# Changing a minibinder against a Vibrio DUF3850 domain-containing protein

Target sequence: MTLHEVNTKSEFFNEVRLGRKTAEVRVNDRNYQANDVLIQHEIDKDGHKTGASLVHEITHVVHGGKFGLSKEVCVLSLSNSSHLNSVILMGHLRDRLVEAADCMEAGIDVVREAGLTTTDLERQIQDSRYFAIEATTLLKKLGEVAENG

Starting binder: LPKKLKKKYKKPVNEILKNFGISEEDLPETDEEMDEVVDELYEDAESDDEEDNEIIKLQKKQRKQELKMAKFMIKMMKKQ

Modelled complex:
């Protein structure tokens, strides 16, 4: 499960925000897969980020080389829901933090076998796991705010 | 570096670099440099909604940990 970030010009970003554009056509240079997260950042005509973003789940990938599409192109089907933006993002942030912790933890033995201290690596692992707990806490808070709001 | 670890994490590390738009040589070295790279991604991403700002804060933390993971793995891969 991977988080992808792309820039989208305001014209097309508005069509996505309004729910009219529900698919994304891109060169498949990032190995897009179903269940990956796509974050679109709005950019202006000069290429500067406006600060607006949209979060989607990639629900399906059509690979190129058929239907008249060149081999390097893909079509991404996107889930478009404002409720899902916060919930999906927090879930993926949590999962990515756990993966970072697992990756660094798997490397502890290599560091020890090299005769190096593991103190800094262990702190980075702990930080990633703590931030994943923070994401879980925020997910619960989002559910409580929706009930009270 | 064990072959299982290299094979498992080579692709995630490459995706992190691509998402940041940087090469291995341009990886930030210090926490301060990592903060600068991450902060630039979210420079204009503030909201009046406290909930959105909490989400942005956690996004920044996650992106910084991705950089730390990538730096660690690249260093380990070079040790051969």
């Amino acid at each position: 499960m991977t988080l992808h970030e792309v820039n989208t010009k305001s014209e097309f970003f508005n069509e996505v925000r309004l729910g009219r554009k529900t698919a994304e056509v891109r060169v498949n240079d990032r190995n897009y897969q179903a269940n990956d997260v796509l974050i679109q950042h709005e950019i202006d005509k000069d290429g500067h980020k406006t600060g607006a973003s949209l979060v989607h789940e990639i629900t399906h990938v059509v690979h190129g080389g058929k239907f008249g599409l060149s081999k390097e192109v893909c079509v991404l089907s996107l889930s478009n829901s404002s409720h899902l933006n916060s919930v999906i993002l927090m879930g993926h942030l949590r999962d990515r933090l756990v993966e970072a912790a697992d990756c660094m933890e798997a490397g502890i033995d290599v560091v020890r076998e090299a005769g190096l201290t593991t103190t800094d690596l262990e702190r980075q692992i702990q930080d990633s796991r703590y931030f994943a707990i923070e994401a879980t806490t925020l997910l619960k808070k989002l559910g409580e705010v929706a009930e009270n709001g | 570096l064990p072959k299982k670890l290299k094979k498992k994490y080579k692709k995630p590390v490459n995706e992190i670099l691509k998402n940041f738009g940087i090469s291995e040589e341009d990886l930030p070295e210090t926490d301060e440099e990592m903060d600068e790279v991450v902060d630039e991604l979210y420079e204009d991403a503030e909201s009046d909604d406290e909930e959105d700002n909490e989400i942005i804060k956690l996004q920044k933390k996650q992106r910084k940990q991705e950089l730390k993971m990538a730096k660690f793995m690249i260093k380990m891969m070079k040790k051969q």

All structures here, and every gain, loss or tie, are computed estimates rather than measurements.

## Design 1

How does Y9->L + E15->D + Q65->E compare with the starting binder, our first baseline?

Result: It comes out far behind in the prediction, with no reliable pose. In the baseline, binder Y9 rests on target C103 and E15 hardly meets the target, while binder Q65 hydrogen-bonds to target S128 and the Q124 backbone. Glutamate cannot normally donate hydrogen bonds, which may matter, but the changes are not separated.

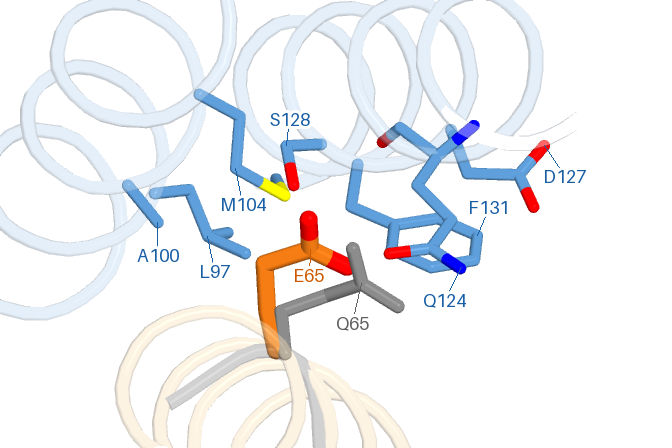
Q65->E overlaid on the earlier pose near target Q124, S128 and F131, with the old side chain gray, the new one orange and target residues blue. Throughout, dashed lines are the polar contacts of just the one model drawn; only those that persist from model to model count as bonds in the text.

## Design 2

What does L5->Y + L41->N + E66->M do?

Result: Predicted binding is much weaker, and placement is uncertain. The changes enlarge binder L5, which lay against target A106, and remove the charge pairing binder E66 with target R96. Binder L41 only grazes the target, though asparagine could unsettle its own helix 2.

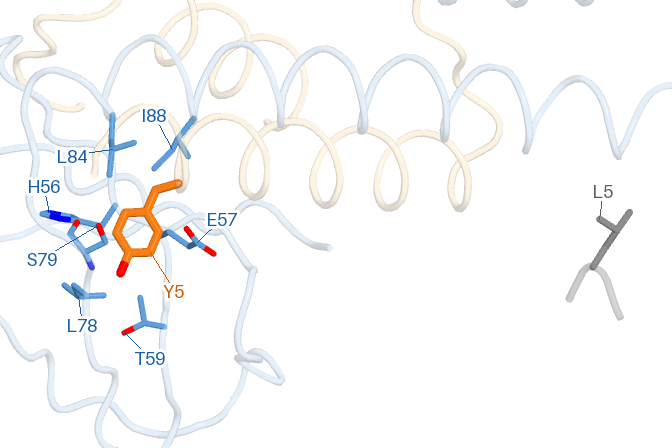
L5->Y overlaid on the earlier pose, with target H56, L78 and L84.

## Design 3

What happens with Q65->N alone, in helix 3?

Result: The design ranks far lower. Binder N65 still touches target L97 and F131 and hydrogen-bonds to S128, but the bond to the Q124 backbone disappears. Asparagine has the same amide on a side chain one carbon shorter, so reach appears to matter here.

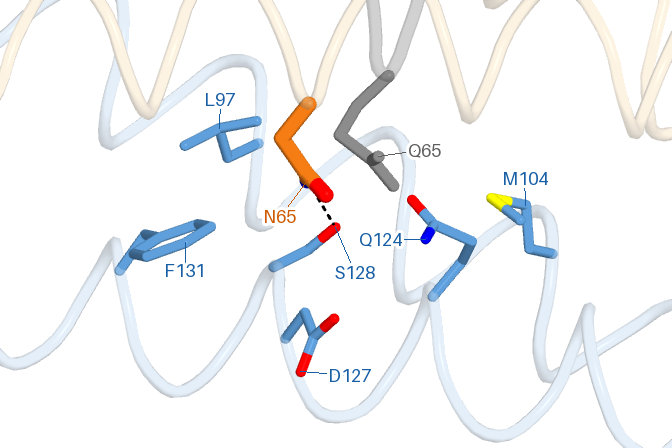
Q65->N with target L97, Q124, S128 and F131.

## Design 4

How does L1->R + Q59->S + F72->M fare?

Result: It is predicted to bind much worse, without a dependable pose. Binder L1 contributed little, but binder Q59 lay against target L89 and L93, and binder F72 against target M104, G107, V111 and L121. A short serine and a flexible methionine may cover these nonpolar surfaces less well.

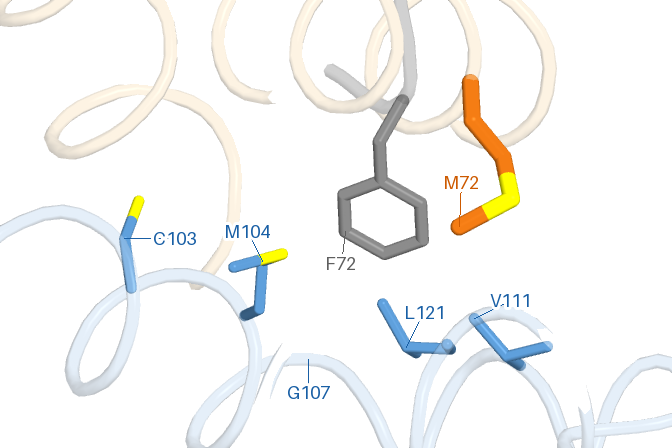
F72->M with target M104, V111 and L121.

## Design 5

What is the effect of Y9->F, in helix 1?

Result: It comes out ahead in the prediction and becomes the baseline. The binder's ring moves from target C103 to M104. Removing the hydroxyl may let it settle differently on this hydrophobic patch, though the contacts alone do not establish why that helps.

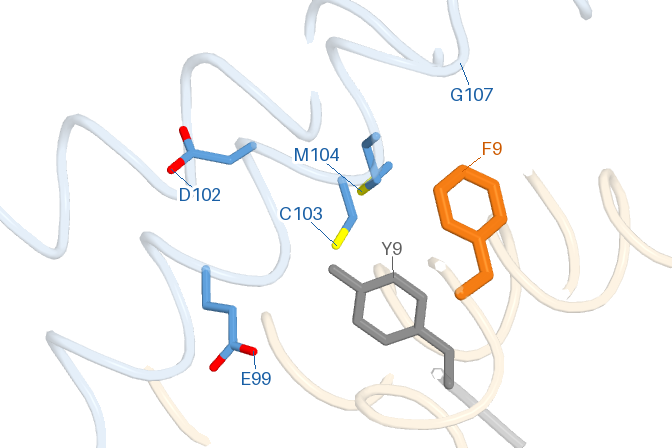
Y9->F with target C103, M104 and G107.

## Design 6

Where does F9->L + R63->Y + M76->E rank?

Result: Far lower, and the model cannot place it with confidence. The binder gives up the ring that met target M104 and the arginine that paired with target E5. It also puts a charge where binder M76 touched nonpolar target V111. Any of these could be costly.

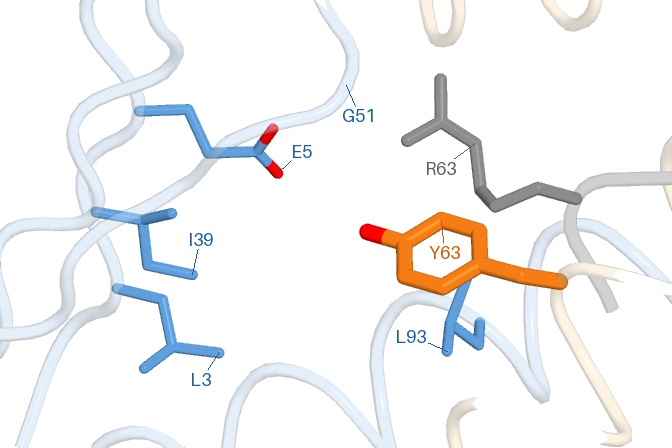
R63->Y with target L3, E5 and L93.

## Design 7

What follows from K8->I + N19->S + M73->L?

Result: The design is predicted to bind more tightly, and the whole set enters the baseline. Binder K8 only brushed the target, whereas nonpolar I8 sits against target C103 and G107. Binder S19 trades asparagine's contact with target L3 for a hydrogen bond to R96, and binder L73 stays on target M104.

Nearby, binder F9 gains target L121 and binder P12 gains target A100, although the salt bridge from binder K61 to target E134 is among the losses. A closer fit of helix 1 may explain the gain, but no single change can be credited.

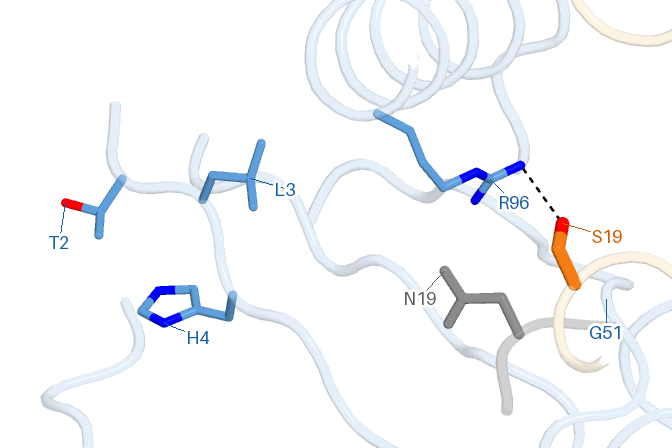
N19->S with target L3 and R96.

## Design 8

How does P2->V + P12->D + Q65->E compare?

Result: It falls far behind in the prediction, with no trustworthy pose. Binder P2 had rested on target V110, and binder P12 on target A100 and C103, a nonpolar spot probably ill suited to aspartate. Binder Q65's hydrogen bonds to target Q124 and S128 are again at risk.

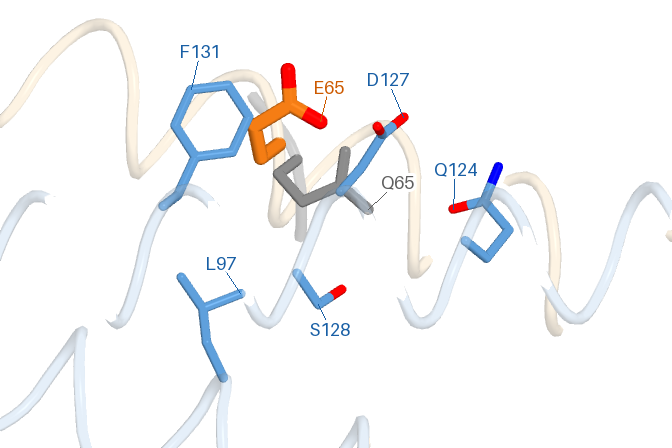
Q65->E overlaid on the earlier pose, with target Q124, D127 and S128.

## Design 9

What does I55->F do in helix 3?

Result: Predicted binding is much worse. Binder F55 keeps isoleucine's contacts with target S86, M90 and L142 and adds H83, V87 and L138. However, binder E54 loses its salt bridge to target K141, and binder L58 leaves target L138. The larger ring seems to gain its contacts by displacing its neighbors.

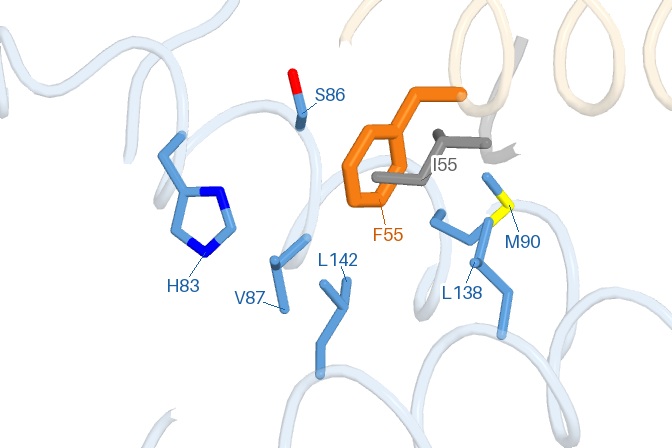
I55->F with target H83, M90, L138 and L142.

## Design 10

What comes of F9->V + E54->T + F72->L?

Result: This design ranks far lower, and its pose is unresolved. Binder F9 had spanned target M104, G107, V111 and L121, probably too much surface for valine. Threonine cannot replace binder E54's salt bridge to target K141. The ring of binder F72, by now against target D120, L121 and Q124, goes too, so the cause is unclear.

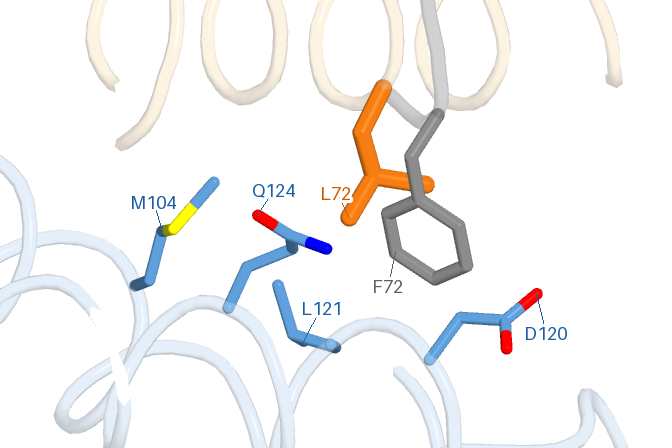
F72->L with target D120, L121 and Q124.

## Design 11

How does L73->F, late in helix 3, fare?

Result: It is predicted to bind far more weakly. Binder L73 touched target M104, but F73 makes no lasting target contact. Binder L5 loses target V111, and binder F9 slips from target G107 and L121 toward C103. Despite a restored salt bridge from binder K61 to target E134, the ring seems to disturb packing that methionine and leucine allow.

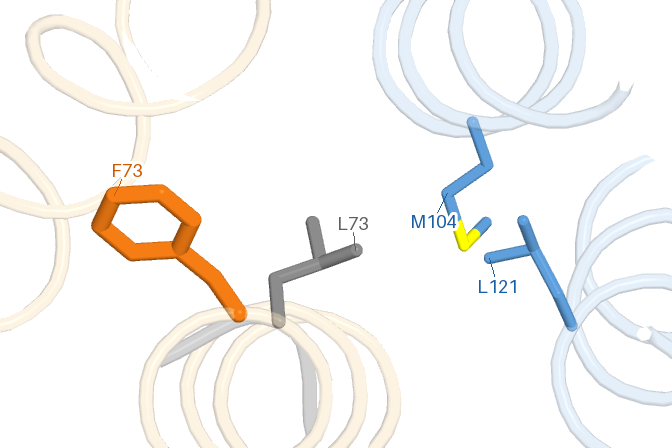
L73->F with target M104 and L121.

## Design 12

What happens with Q62->K, midway along helix 3?

Result: It lands far behind in the prediction, and no convincing pose emerges. Binder Q62 lay against target L93 and L97. Lysine would bring a positive charge to these leucines, near target R96, which plausibly explains the loss.

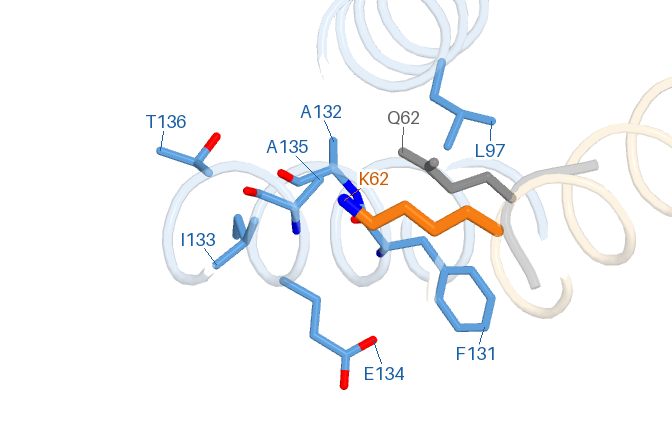
Q62->K overlaid on the earlier pose, with target L97, F131 and A135.

## Design 13

Where does F9->R + E54->L + Q62->Y rank?

Result: Much lower, again with uncertain placement. The binder brings a charge to the patch around target V111 and L121, gives up the acid that paired with target K141, and sets a bulky ring beside target L93 and L97. Their separate effects are unknown.

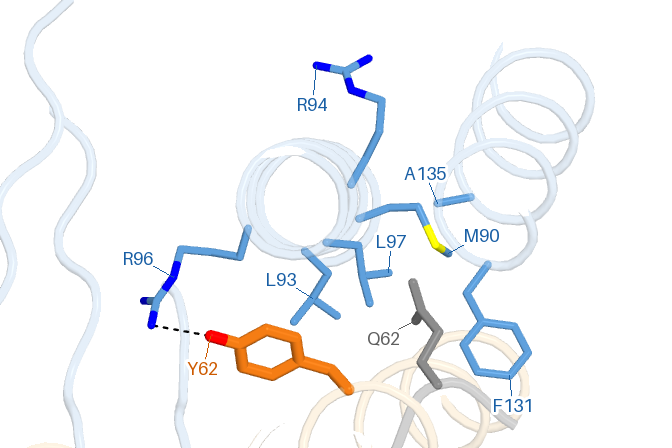
Q62->Y with target L93, R96 and L97.

## Design 14

What is the effect of I16->T + Q62->I + F72->L?

Result: The design is predicted to bind better and becomes the baseline. Binder position 16 has no stable target contact before or after. Binder I62 keeps target L97, a natural hydrophobic partner, but lets go of L93. Binder L72 retains the ring's contacts with target D120, L121 and Q124, suggesting that F72->L alone did not cause the drop in design 10.

Binder I8 also gains target A106, and binder M76 gains target L121. Binder Q65 leaves target L97 but recovers its hydrogen bond to the Q124 backbone. The improvement belongs to the changes as a group.

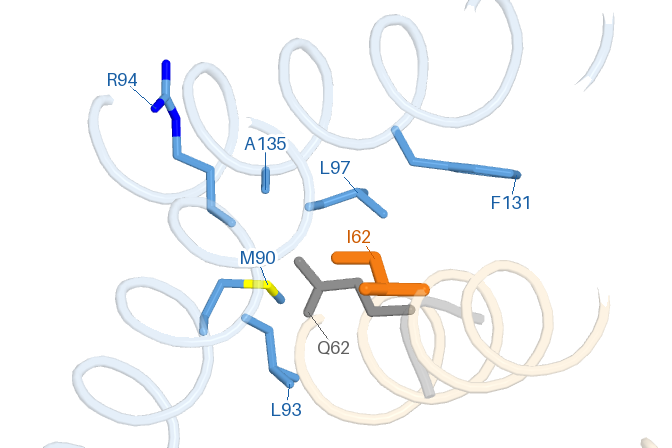
Q62->I with target L93, L97 and F131.

## Design 15

How does L5->I + I8->L + E15->S, all in helix 1, compare?

Result: It ranks about level, so the baseline stays. Binder I5 keeps target V110 but loses V111, and binder L8 keeps target C103 and A106 but loses G107. Serine removes binder E15's like-charge pairing with target E99, while binder L1 picks up target V111 and L116. Gains and losses may cancel.

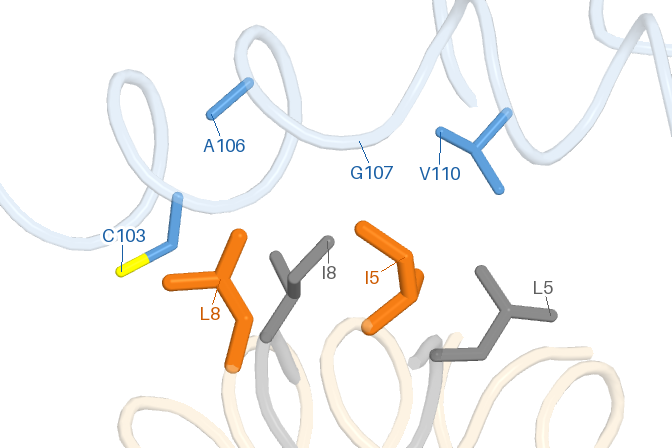
I8->L and L5->I with target C103, A106 and V110, the old binder overlaid on the new pose.

## Design 16

What does I8->L + F9->Y + L72->V do?

Result: Predicted binding is essentially unchanged, and the changes are not kept. Binder Y9 holds phenylalanine's contacts, adds target C103 and M104, and hydrogen-bonds to the M104 backbone. Meanwhile, binder L8 loses target G107 and the shorter binder V72 loses target L121. With a partner for its hydroxyl, tyrosine appears acceptable in this setting.

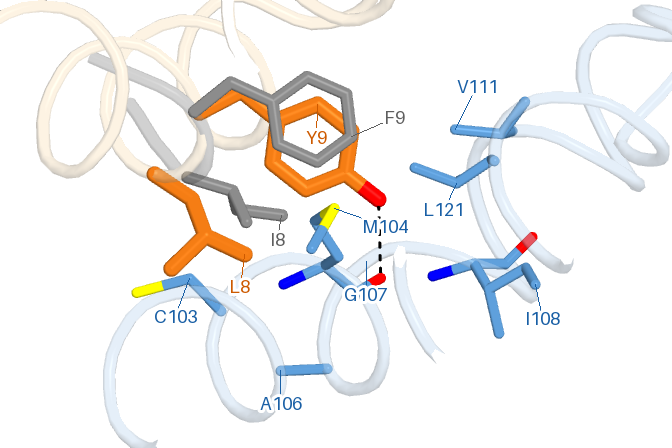
F9->Y and I8->L with target C103, M104 and G107, the old binder overlaid on the new pose.

## Design 17

How does F9->Y + E66->D + L72->V fare?

Result: The prediction is roughly a tie, leaving the baseline in place. Binder Y9 again hydrogen-bonds to the target M104 backbone, but neither it nor binder V72 reaches target L121. The shorter binder D66 loses the salt bridge to target R96, which thus seems dispensable here. New contacts from binder L1 and P2 around target V110, V111 and L116 may compensate.

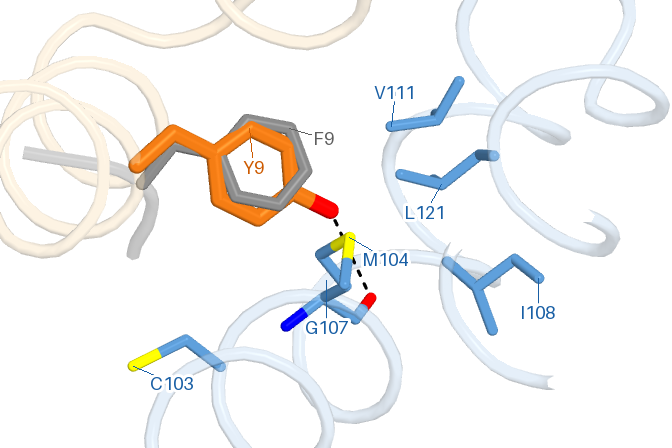
F9->Y with target M104, G107 and V111.

## What this target wants

Design 14 is the best overall, ranking far above the start with a confidently predicted interface. It carries K8->I + Y9->F + I16->T + N19->S + Q62->I + F72->L + M73->L.

Final binder: LPKKLKKIFKKPVNETLKSFGISEEDLPETDEEMDEVVDELYEDAESDDEEDNEIIKLQKKIRKQELKMAKLLIKMMKKQ

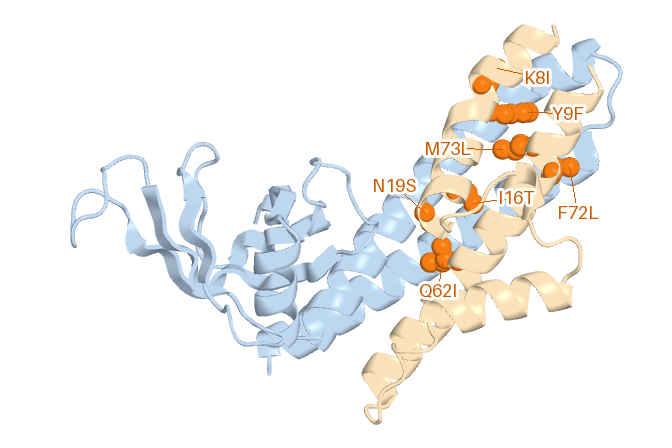
The final complex, with the target pale blue, the binder pale orange and the changed side chains as orange spheres.

The predictions favor binder helices 1 and 3 laying nonpolar side chains along the target's helices. In helix 1, that means aliphatic residues at binder 5 and 8 for the surface from target C103 to V111, and a ring at binder 9 against target G107, V111 and L121. Phenylalanine wins the direct comparison, though tyrosine ties in later combinations.

In helix 3, they favor moderate size: binder I55 on target S86 and L142, binder L58 on target M90 and L138, and binder I62 on target L97. Binder M69, L72, L73 and M76 together cover target M104 and L121. The best-supported polar residue is binder Q65, long enough to hydrogen-bond to both target Q124 and S128. Binder E54's salt bridge to target K141 looks worth keeping, although it is never changed alone.

The clearest things to avoid, by these predictions, are phenylalanine at binder 55 or 73, lysine at 62 and asparagine at 65. Charges at binder 9, 12, 65 or 76, and smaller aliphatic residues at 9, appear only in low-ranking combinations, so they are suspect but individually untested.